The surface that the binder covers on its target, an HPr kinase from Dictyobacter, is a mixed one. A proline- and methionine-rich ridge, formed by a loop running into a helix, lies at its center. On one side is a loop carrying both acidic and basic residues, and on the other is a polar pocket edge. The binder is a 92-residue helical minibinder that lays its last two helices and its C-terminal tail across this surface. The structures and binding outcomes described here all come from computer prediction, and none has been tested at the bench.

Target sequence: MKYKAVLFDLDDTLLKTAVIKWAHHKAVAKQFYNIDLTDEALAKHWGMPFEPMIAILYQEADTPENMLKANVSLEDQFLKEVQEDGLAIVNALLDAGVEVGVITSTLGSRARNDLMRLGFPVDQFFLLQGADDEPVHKPDPKVFEKALKLLSEKRITRQEVLYIGDALMDYYASRDAGIGFIGVTTGFVAQEQFEREGAHACSSLAEIVCALQA

Starting binder sequence: MAKNLYKKVKGLNEEELKEFIEELVEYIKEGEDNLNEVIDSINEAREKDPRNPKFKSFLDKLAIEASKGIEDEDTFQRLIMAITAYAGNYGG

Here is the predicted structure of the unmutated complex.
Amino acid sequence: MKYKAVLFDLDDTLLKTAVIKWAHHKAVAKQFYNIDLTDEALAKHWGMPFEPMIAILYQEADTPENMLKANVSLEDQFLKEVQEDGLAIVNALLDAGVEVGVITSTLGSRARNDLMRLGFPVDQFFLLQGADDEPVHKPDPKVFEKALKLLSEKRITRQEVLYIGDALMDYYASRDAGIGFIGVTTGFVAQEQFEREGAHACSSLAEIVCALQA
Amino acid sequence: MAKNLYKKVKGLNEEELKEFIEELVEYIKEGEDNLNEVIDSINEAREKDPRNPKFKSFLDKLAIEASKGIEDEDTFQRLIMAITAYAGNYGG
Repeated sequence: MKYKAVLFDLDDTLLKTAVIKWAHHKAVAKQFYNIDLTDEALAKHWGMPFEPMIAILYQEADTPENMLKANVSLEDQFLKEVQEDGLAIVNALLDAGVEVGVITSTLGSRARNDLMRLGFPVDQFFLLQGADDEPVHKPDPKVFEKALKLLSEKRITRQEVLYIGDALMDYYASRDAGIGFIGVTTGFVAQEQFEREGAHACSSLAEIVCALQA
Repeated sequence: MAKNLYKKVKGLNEEELKEFIEELVEYIKEGEDNLNEVIDSINEAREKDPRNPKFKSFLDKLAIEASKGIEDEDTFQRLIMAITAYAGNYGG
């Protein structure tokens, strides 16, 4: 294995997110707006910017500010969980002297709270970058600029950096930044979809662990 | 129609912007060349001024109207990807 640094996406990569947050949106839609939100609506709009997404999901039943407040009000009932082998892969990489970081489309404070609550060694990460930390977002490759600068100071080259994520936006950002990518099919992108785009993908974090230890 | 969306949006009031967004969704539906023009213009705006509140608000509204009006999944997802690169997305 040639990677000296591994960066992770958070949602549906290290954490189980969609199954829980779809339940969250359904509860908000039902409790506040008497909407029986369907899986079809969620699947179609999952991946949109958050505020437009909830506007569509809640059928514009309220002001944007109130729909956001309604969503936040139930957040504590719908906490994200650890993805299978998520703690194990992070700890194994750190024990092997590999730099570990997270780059996520989630707000940084929210990501930190979830990771700490779930027992991740966040203080050992070289970087935890939330959506609010940088002015650019996936699939823009510039999301990796800070990570690559920090790693270059450790003499880790772009070719020694791997990003692990569950979405095509993760792949496009990685490809265009010139870093390695391995997809995991724990989100909504299937193996053949990754492969059609030219990305390597595995069915689980456990499969990726085996590949990295070679 | 979609060249230099950044400048176009800057010059529109709220009522004009609403009408323009509706027209833009129909323009996108006409074909892939039109979609590509819109995507290129969003990318150009991102390079020029990635934090403009009015342009972000325009893109959020475009996403909502596109969700209502664009049935072709590939067209919709390509547009959303360009919008997300500018506006961001982060789940609750």

In the starting model, helix 4 of the binder sets Ala63 and Ile64 against target Pro52, with Asp60 at the same proline. Helix 5 places Phe76 on target His45, Ile80 on Met48 and Met81 on Pro139 and Met169. In helix 3, Arg46 and Glu47 form salt bridges with target Asp140 and Lys142. Asn89 and Tyr90, in the tail, reach target Gly47 and Leu107. This is the first parent sequence; each mutant below is compared with the parent current at that point.

### p.Arg46Asp

In our computational screen, p.Arg46Asp was predicted to weaken binding, so the parent sequence stands. Arg46, in helix 3, pairs with target Asp140. The new aspartate has no lasting contact with the target, and nearby Glu47 loses its salt bridge to Lys142 while Met81 comes away from Pro139 and Met169. The likely reason is charge: an acid facing Asp140 should repel where arginine attracts.

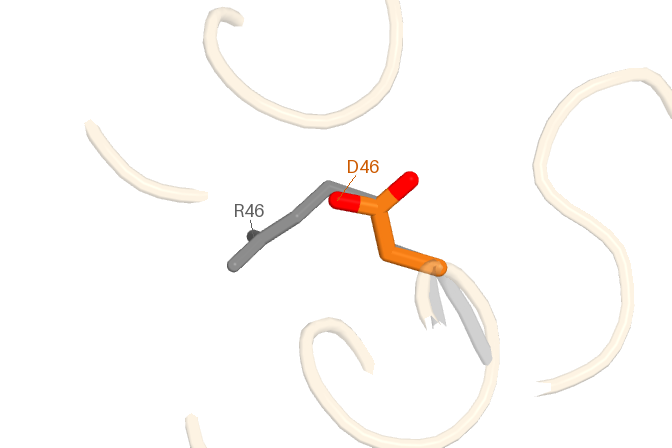
The p.Arg46Asp mutant with the old binder laid onto the new pose, old side chain gray and new one orange; target residues are blue in these close-ups, but none is near enough to be drawn here. Dashes in these pictures mark polar contacts in a single prediction; the text counts only contacts that most of the models share.

### p.Ala85Ser

If p.Ala85Ser were made, binding of this binder to the target would probably be untouched, and the change is not kept. Ala85, in helix 5, only brushes target His137, Lys138 and Pro139. Serine sits just as loosely there, with Val136 now also nearby. Such a small side chain probably has little to offer at this distance.

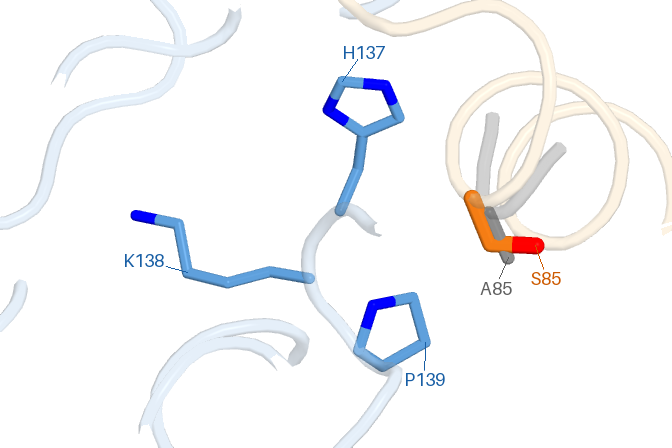
The p.Ala85Ser mutant beside target His137, Lys138 and Pro139.

### p.Asp60Tyr

With p.Asp60Tyr in place, binding to the target is predicted to be stronger than for the parent sequence, and the mutant becomes the new parent. Asp60, in helix 4, rests against target Pro52. Tyrosine keeps that contact and extends it to Pro49 and Glu51. A broad aromatic ring probably suits this proline-rich ridge better than a short, charged side chain does.

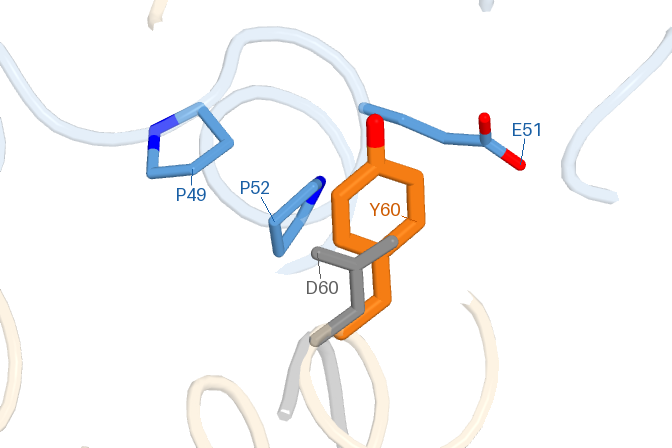
The p.Asp60Tyr mutant at target Pro49, Glu51 and Pro52.

### p.Asn89Glu

In our computational screen, p.Asn89Glu was predicted to leave binding unchanged, and Asn89 stays. This tail residue uses its side chain to hydrogen-bond the backbone of target Gly47, while its own backbone bonds with that of Phe50. Glutamate loses the first bond and keeps the second. Arg46 gains contacts with target Val136 and Asp140, which may offset the loss.

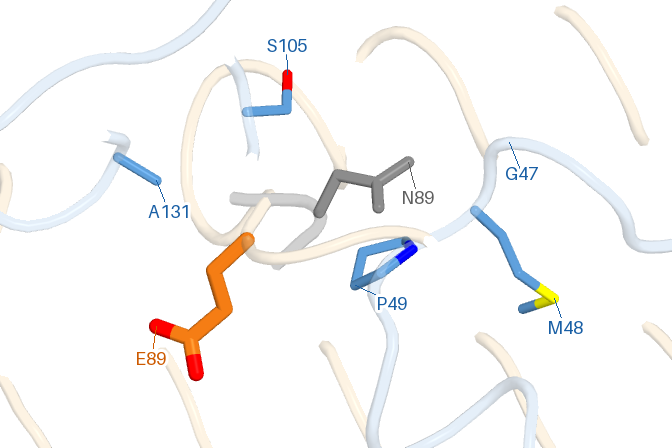
The p.Asn89Glu mutant near target Gly47, Met48, Pro49, Ser105 and Ala131.

### p.Met81Ser

If p.Met81Ser were made, binding of this binder to the target would probably be untouched; the parent sequence is retained. Met81, in helix 5, fills a greasy spot between target Pro139, Met169 and Tyr172. Serine is too short and polar to replace it and makes no steady contact. Ala87 does settle on Pro49, but Ile64 leaves Ile56. The contacts alone would suggest a loss, so they do not explain this result.

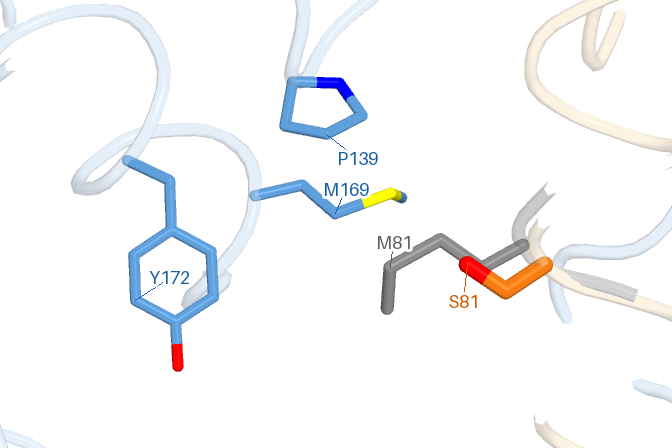
The p.Met81Ser mutant at target Pro139, Met169 and Tyr172.

### p.Thr84Val

With p.Thr84Val in place, binding to the target is predicted to be about the same as for the parent sequence, and the change is dropped. Thr84, in helix 5, lies on target Met169. Valine, similar in size but fully nonpolar, keeps Met169 and adds Pro49. Elsewhere contacts are traded: Phe76 swaps Lys44 for Met48, and Asn89 loosens from Gly47. The gains and losses may roughly cancel.

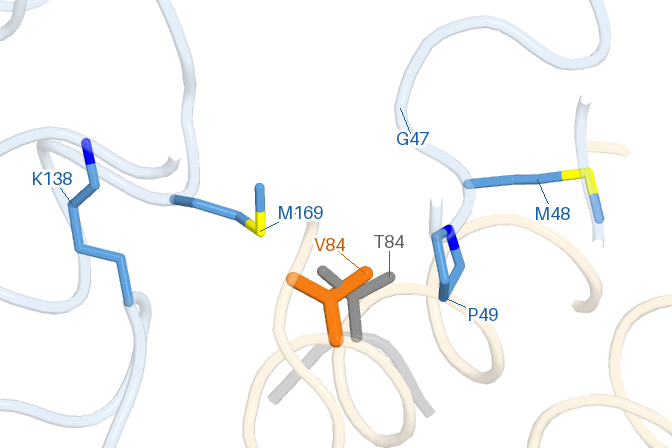
The p.Thr84Val mutant around target Gly47, Met48, Pro49, Lys138 and Met169.

### p.Asn89Asp

In our computational screen, p.Asn89Asp was predicted to leave binding unchanged, so asparagine remains. Aspartate matches asparagine in size but carries a negative charge. It gives up both the side-chain bond to the backbone of target Gly47 and the backbone bond with Phe50, and merely hovers near Pro49, Phe50, Ser105 and Ala131. Why such a loss costs nothing is not clear from the contacts.

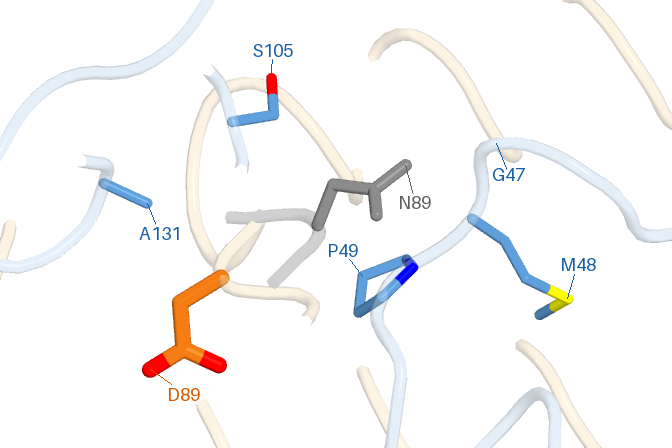
The p.Asn89Asp mutant near target Gly47, Met48, Pro49, Ser105 and Ala131.

### p.Ala63Asn

If p.Ala63Asn were made, binding of this binder to the target would probably be compromised, and the parent sequence is unchanged. Ala63, in helix 4, sits flat against target Pro52. Asparagine still touches that proline, and Phe76 even gains Met48, so no lost contact accounts for the result. A plausible reason is polarity: the amide gains no hydrogen bond here in return for being pressed against a nonpolar surface.

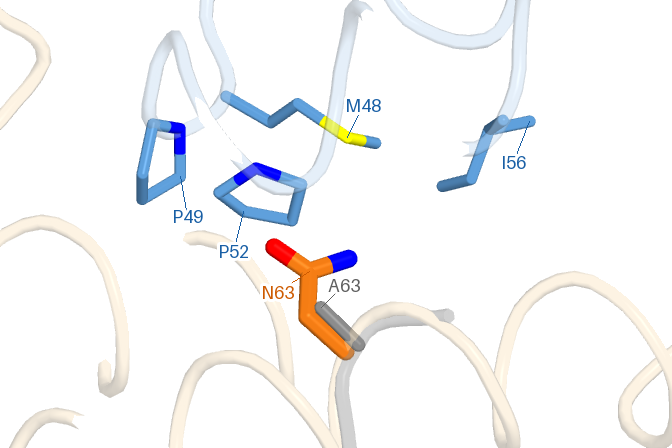
The p.Ala63Asn mutant at target Met48, Pro49, Pro52 and Ile56.

### p.Ala87Tyr

With p.Ala87Tyr in place, binding to the target is predicted to be stronger than for the parent sequence, and the change is carried forward. Ala87, near the end of helix 5, makes only glancing contact with target Pro49 and His137. Tyrosine lies on Pro49 and Pro52 and hydrogen-bonds Glu51. Tyr60 gives up Pro49, but the new side chain covers it. Tyrosine probably fits because it offers the prolines a ring and the acid a hydroxyl.

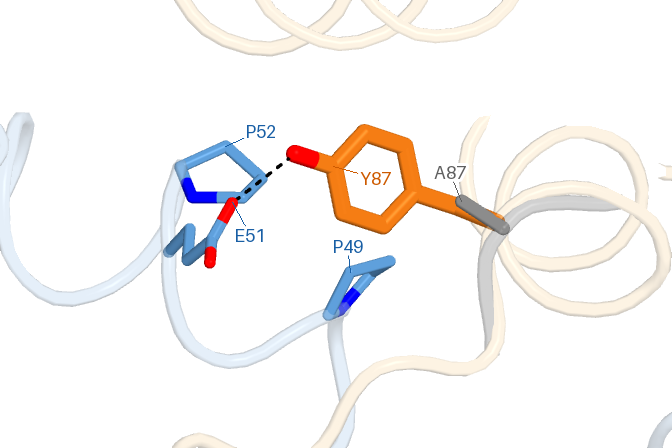
The p.Ala87Tyr mutant at target Pro49, Glu51 and Pro52.

### p.Tyr90Arg

In our computational screen, p.Tyr90Arg was predicted to leave binding unchanged, and Tyr90 is kept. In this parent the tail tyrosine sits loosely near target Phe50, Ser105 and Thr106. Arginine lies against Leu107 instead, while Glu47, some way off, loses its salt bridge to Lys142. The new contact may make up for the lost one.

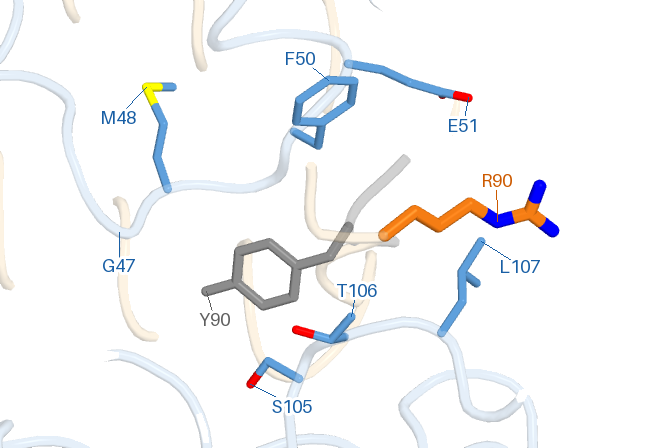
The p.Tyr90Arg mutant near target Gly47, Met48, Phe50, Glu51, Ser105, Thr106 and Leu107.

### p.Tyr60Leu

If p.Tyr60Leu were made, binding of this binder to the target would probably be severely compromised, and the parent sequence stands. Tyr60, brought in earlier on helix 4, covers target Glu51 and Pro52. Leucine holds on to Pro52 but no longer reaches Glu51. Greasiness alone therefore seems insufficient here; the breadth of the aromatic ring probably matters.

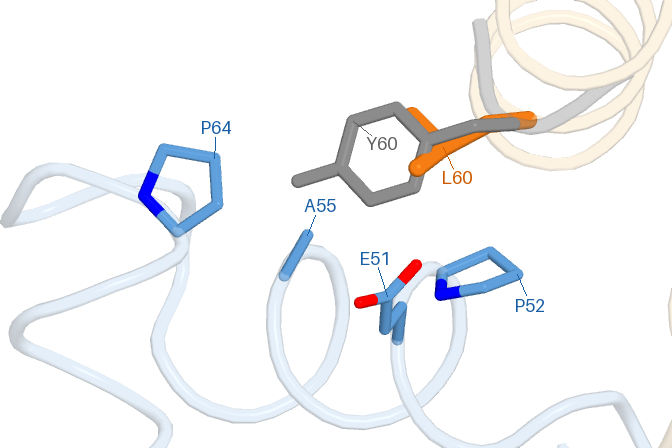
The p.Tyr60Leu mutant at target Glu51, Pro52, Ala55 and Pro64.

### p.Ala63Phe

With p.Ala63Phe in place, binding to the target is predicted to be far weaker than for the parent sequence, so alanine stays. Phenylalanine touches more of the target than Ala63 does, reaching Met48, Pro49 and Ile56 as well as Pro52. Yet Ile64 loses Ala55 and Phe76 loses His45. The ring is probably too bulky for this close-packed position and disturbs its neighbors.

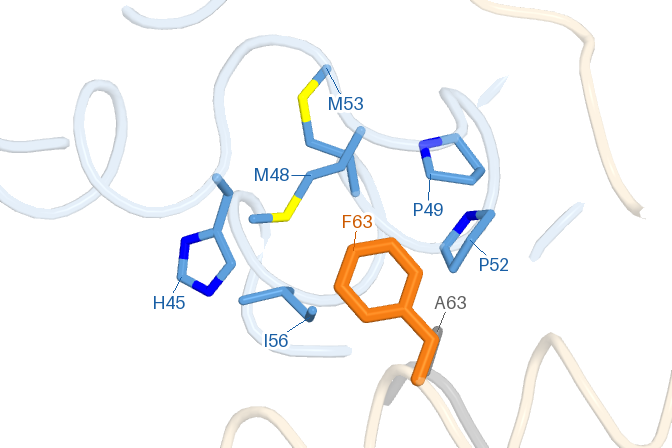
The p.Ala63Phe mutant at target His45, Met48, Pro49, Pro52, Met53 and Ile56.

### p.Gly92His

In our computational screen, p.Gly92His was predicted to strengthen binding, and the mutant becomes the parent. Gly92, the binder's last residue, has no steady contact with the target. Histidine hydrogen-bonds target Asp11 and lies against Asp11, Thr17 and Trp46, while its backbone bonds to His25. Tyr90 also gains His137, though Pro50 leaves Pro135. An aromatic side chain that can hydrogen-bond probably suits this edge, where an acid sits near a tryptophan.

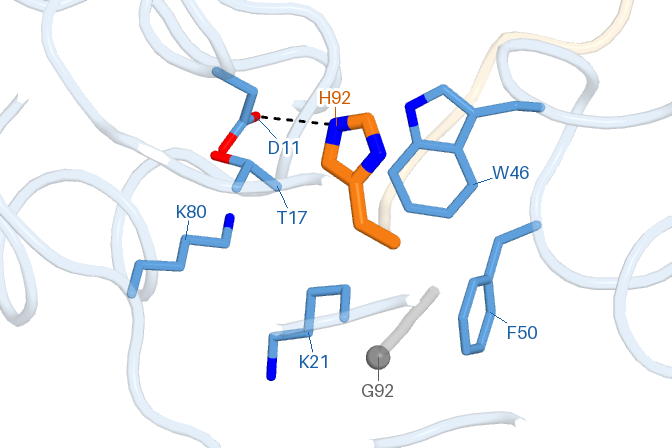
The p.Gly92His mutant, with the old binder laid onto the new pose, near target Asp11, Thr17, Lys21, Trp46, Phe50 and Lys80.

### p.Ser67Asn

If p.Ser67Asn were made, binding of this binder to the target would probably be untouched, and Ser67 remains. This helix 4 serine hydrogen-bonds target His45, touches Ile56 and bonds to Lys44 through its backbone. Asparagine, also polar, keeps the bond to His45 and packs against it, but the backbone bond to Lys44 is lost. Preserving the His45 bond may be what keeps the two level.

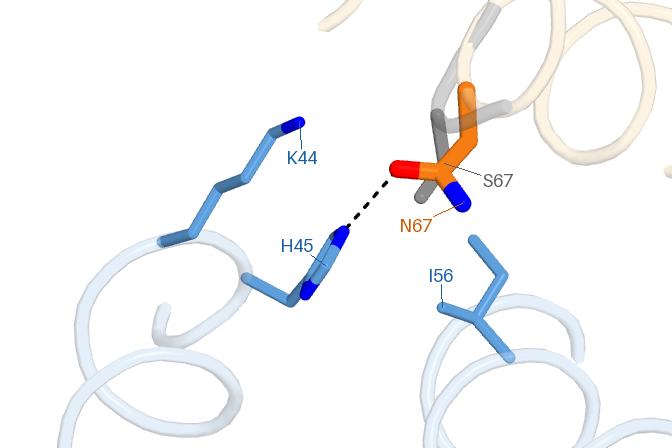
The p.Ser67Asn mutant at target Lys44, His45 and Ile56.

### p.Arg51Ile

With p.Arg51Ile in place, binding to the target is predicted to be about the same as for the parent sequence, and the change is not adopted. Arg51, in a loop, leans on target Pro135. Isoleucine is shorter and uncharged, and only grazes that proline. The contact is probably too peripheral to count for much.

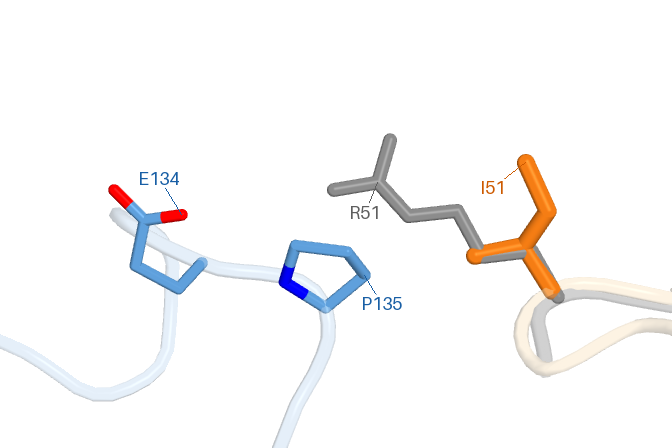
The p.Arg51Ile mutant near target Glu134 and Pro135.

### p.Ala85Tyr

In our computational screen, p.Ala85Tyr was predicted to weaken binding, so Ala85 is retained. Tyrosine gains firm contact with target Pro139 and Asp140, and His92 reaches Lys21. In exchange, Glu47 loses its salt bridge to Lys142, Met81 leaves Pro139, and Asn89 loses its backbone bond with Phe50. The large ring probably crowds its surroundings, whereas serine, a small residue, made no difference here.

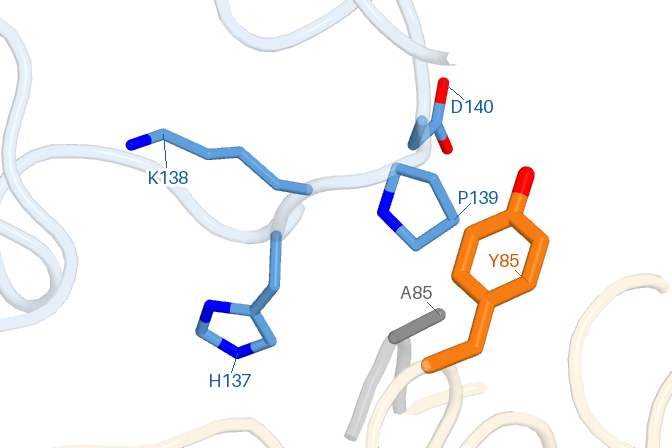
The p.Ala85Tyr mutant at target His137, Lys138, Pro139 and Asp140.

### p.Tyr87Lys

If p.Tyr87Lys were made, binding of this binder to the target would probably be severely compromised, and Tyr87 stays. Lysine loses the firm contacts with target Pro49 and Pro52 and the hydrogen bond to Glu51. It stays close to all three without settling on any, despite a charge opposite to that of Glu51. The aromatic ring is probably the better match for these prolines.

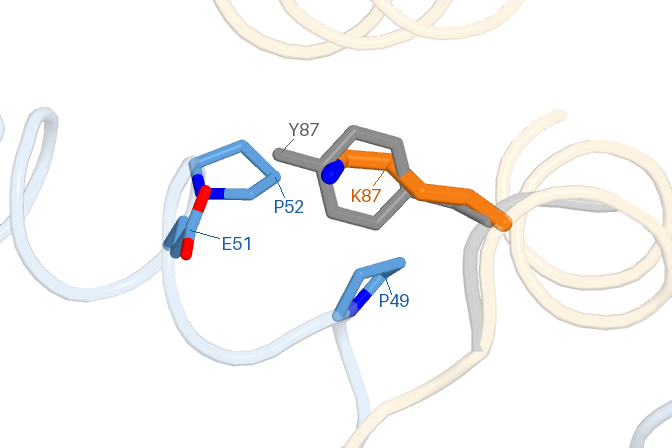
The p.Tyr87Lys mutant at target Pro49, Glu51 and Pro52.

### The final design

The best design overall is the parent that emerged from p.Gly92His. It carries p.Asp60Tyr + p.Ala87Tyr + p.Gly92His and is predicted to bind far better than the starting binder.

Final binder sequence: MAKNLYKKVKGLNEEELKEFIEELVEYIKEGEDNLNEVIDSINEAREKDPRNPKFKSFLYKLAIEASKGIEDEDTFQRLIMAITAYYGNYGH

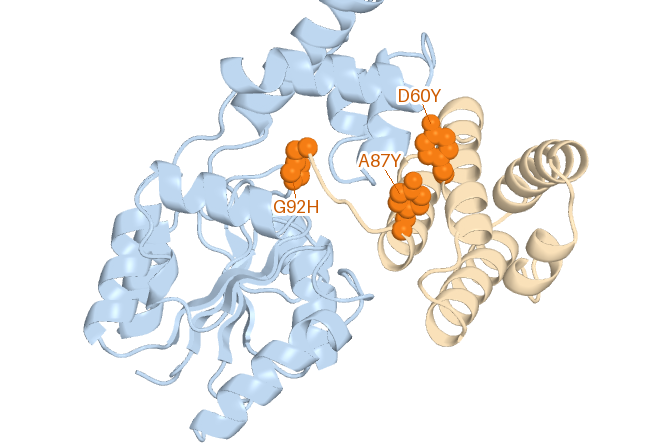
The whole final complex, with the target pale blue, the binder pale orange and the side chains that differ from the start shown as orange spheres.

### What this target wants from a binder

The predictions favor building on the ridge of target Pro49, Glu51 and Pro52. Binder positions 60 and 87 each want a tyrosine there: leucine at 60 and lysine at 87 are both predicted to be much worse. Between the helices, position 63 should stay small and nonpolar, since asparagine is predicted to weaken binding and phenylalanine to weaken it badly.

At the charged loop, position 46 favors a positive side chain facing target Asp140, and an acid is best avoided. Position 85 tolerates alanine or serine but not the bulk of tyrosine. At the tail, histidine at 92 is favored over glycine, as it engages target Asp11 and Trp46.

Positions 51, 67, 81, 84, 89 and 90 appear forgiving of the changes tried, even where visible contacts disappear. Contacts are thus an imperfect guide: a side chain that touches more of the target can still be predicted to bind worse if it disturbs its neighbors.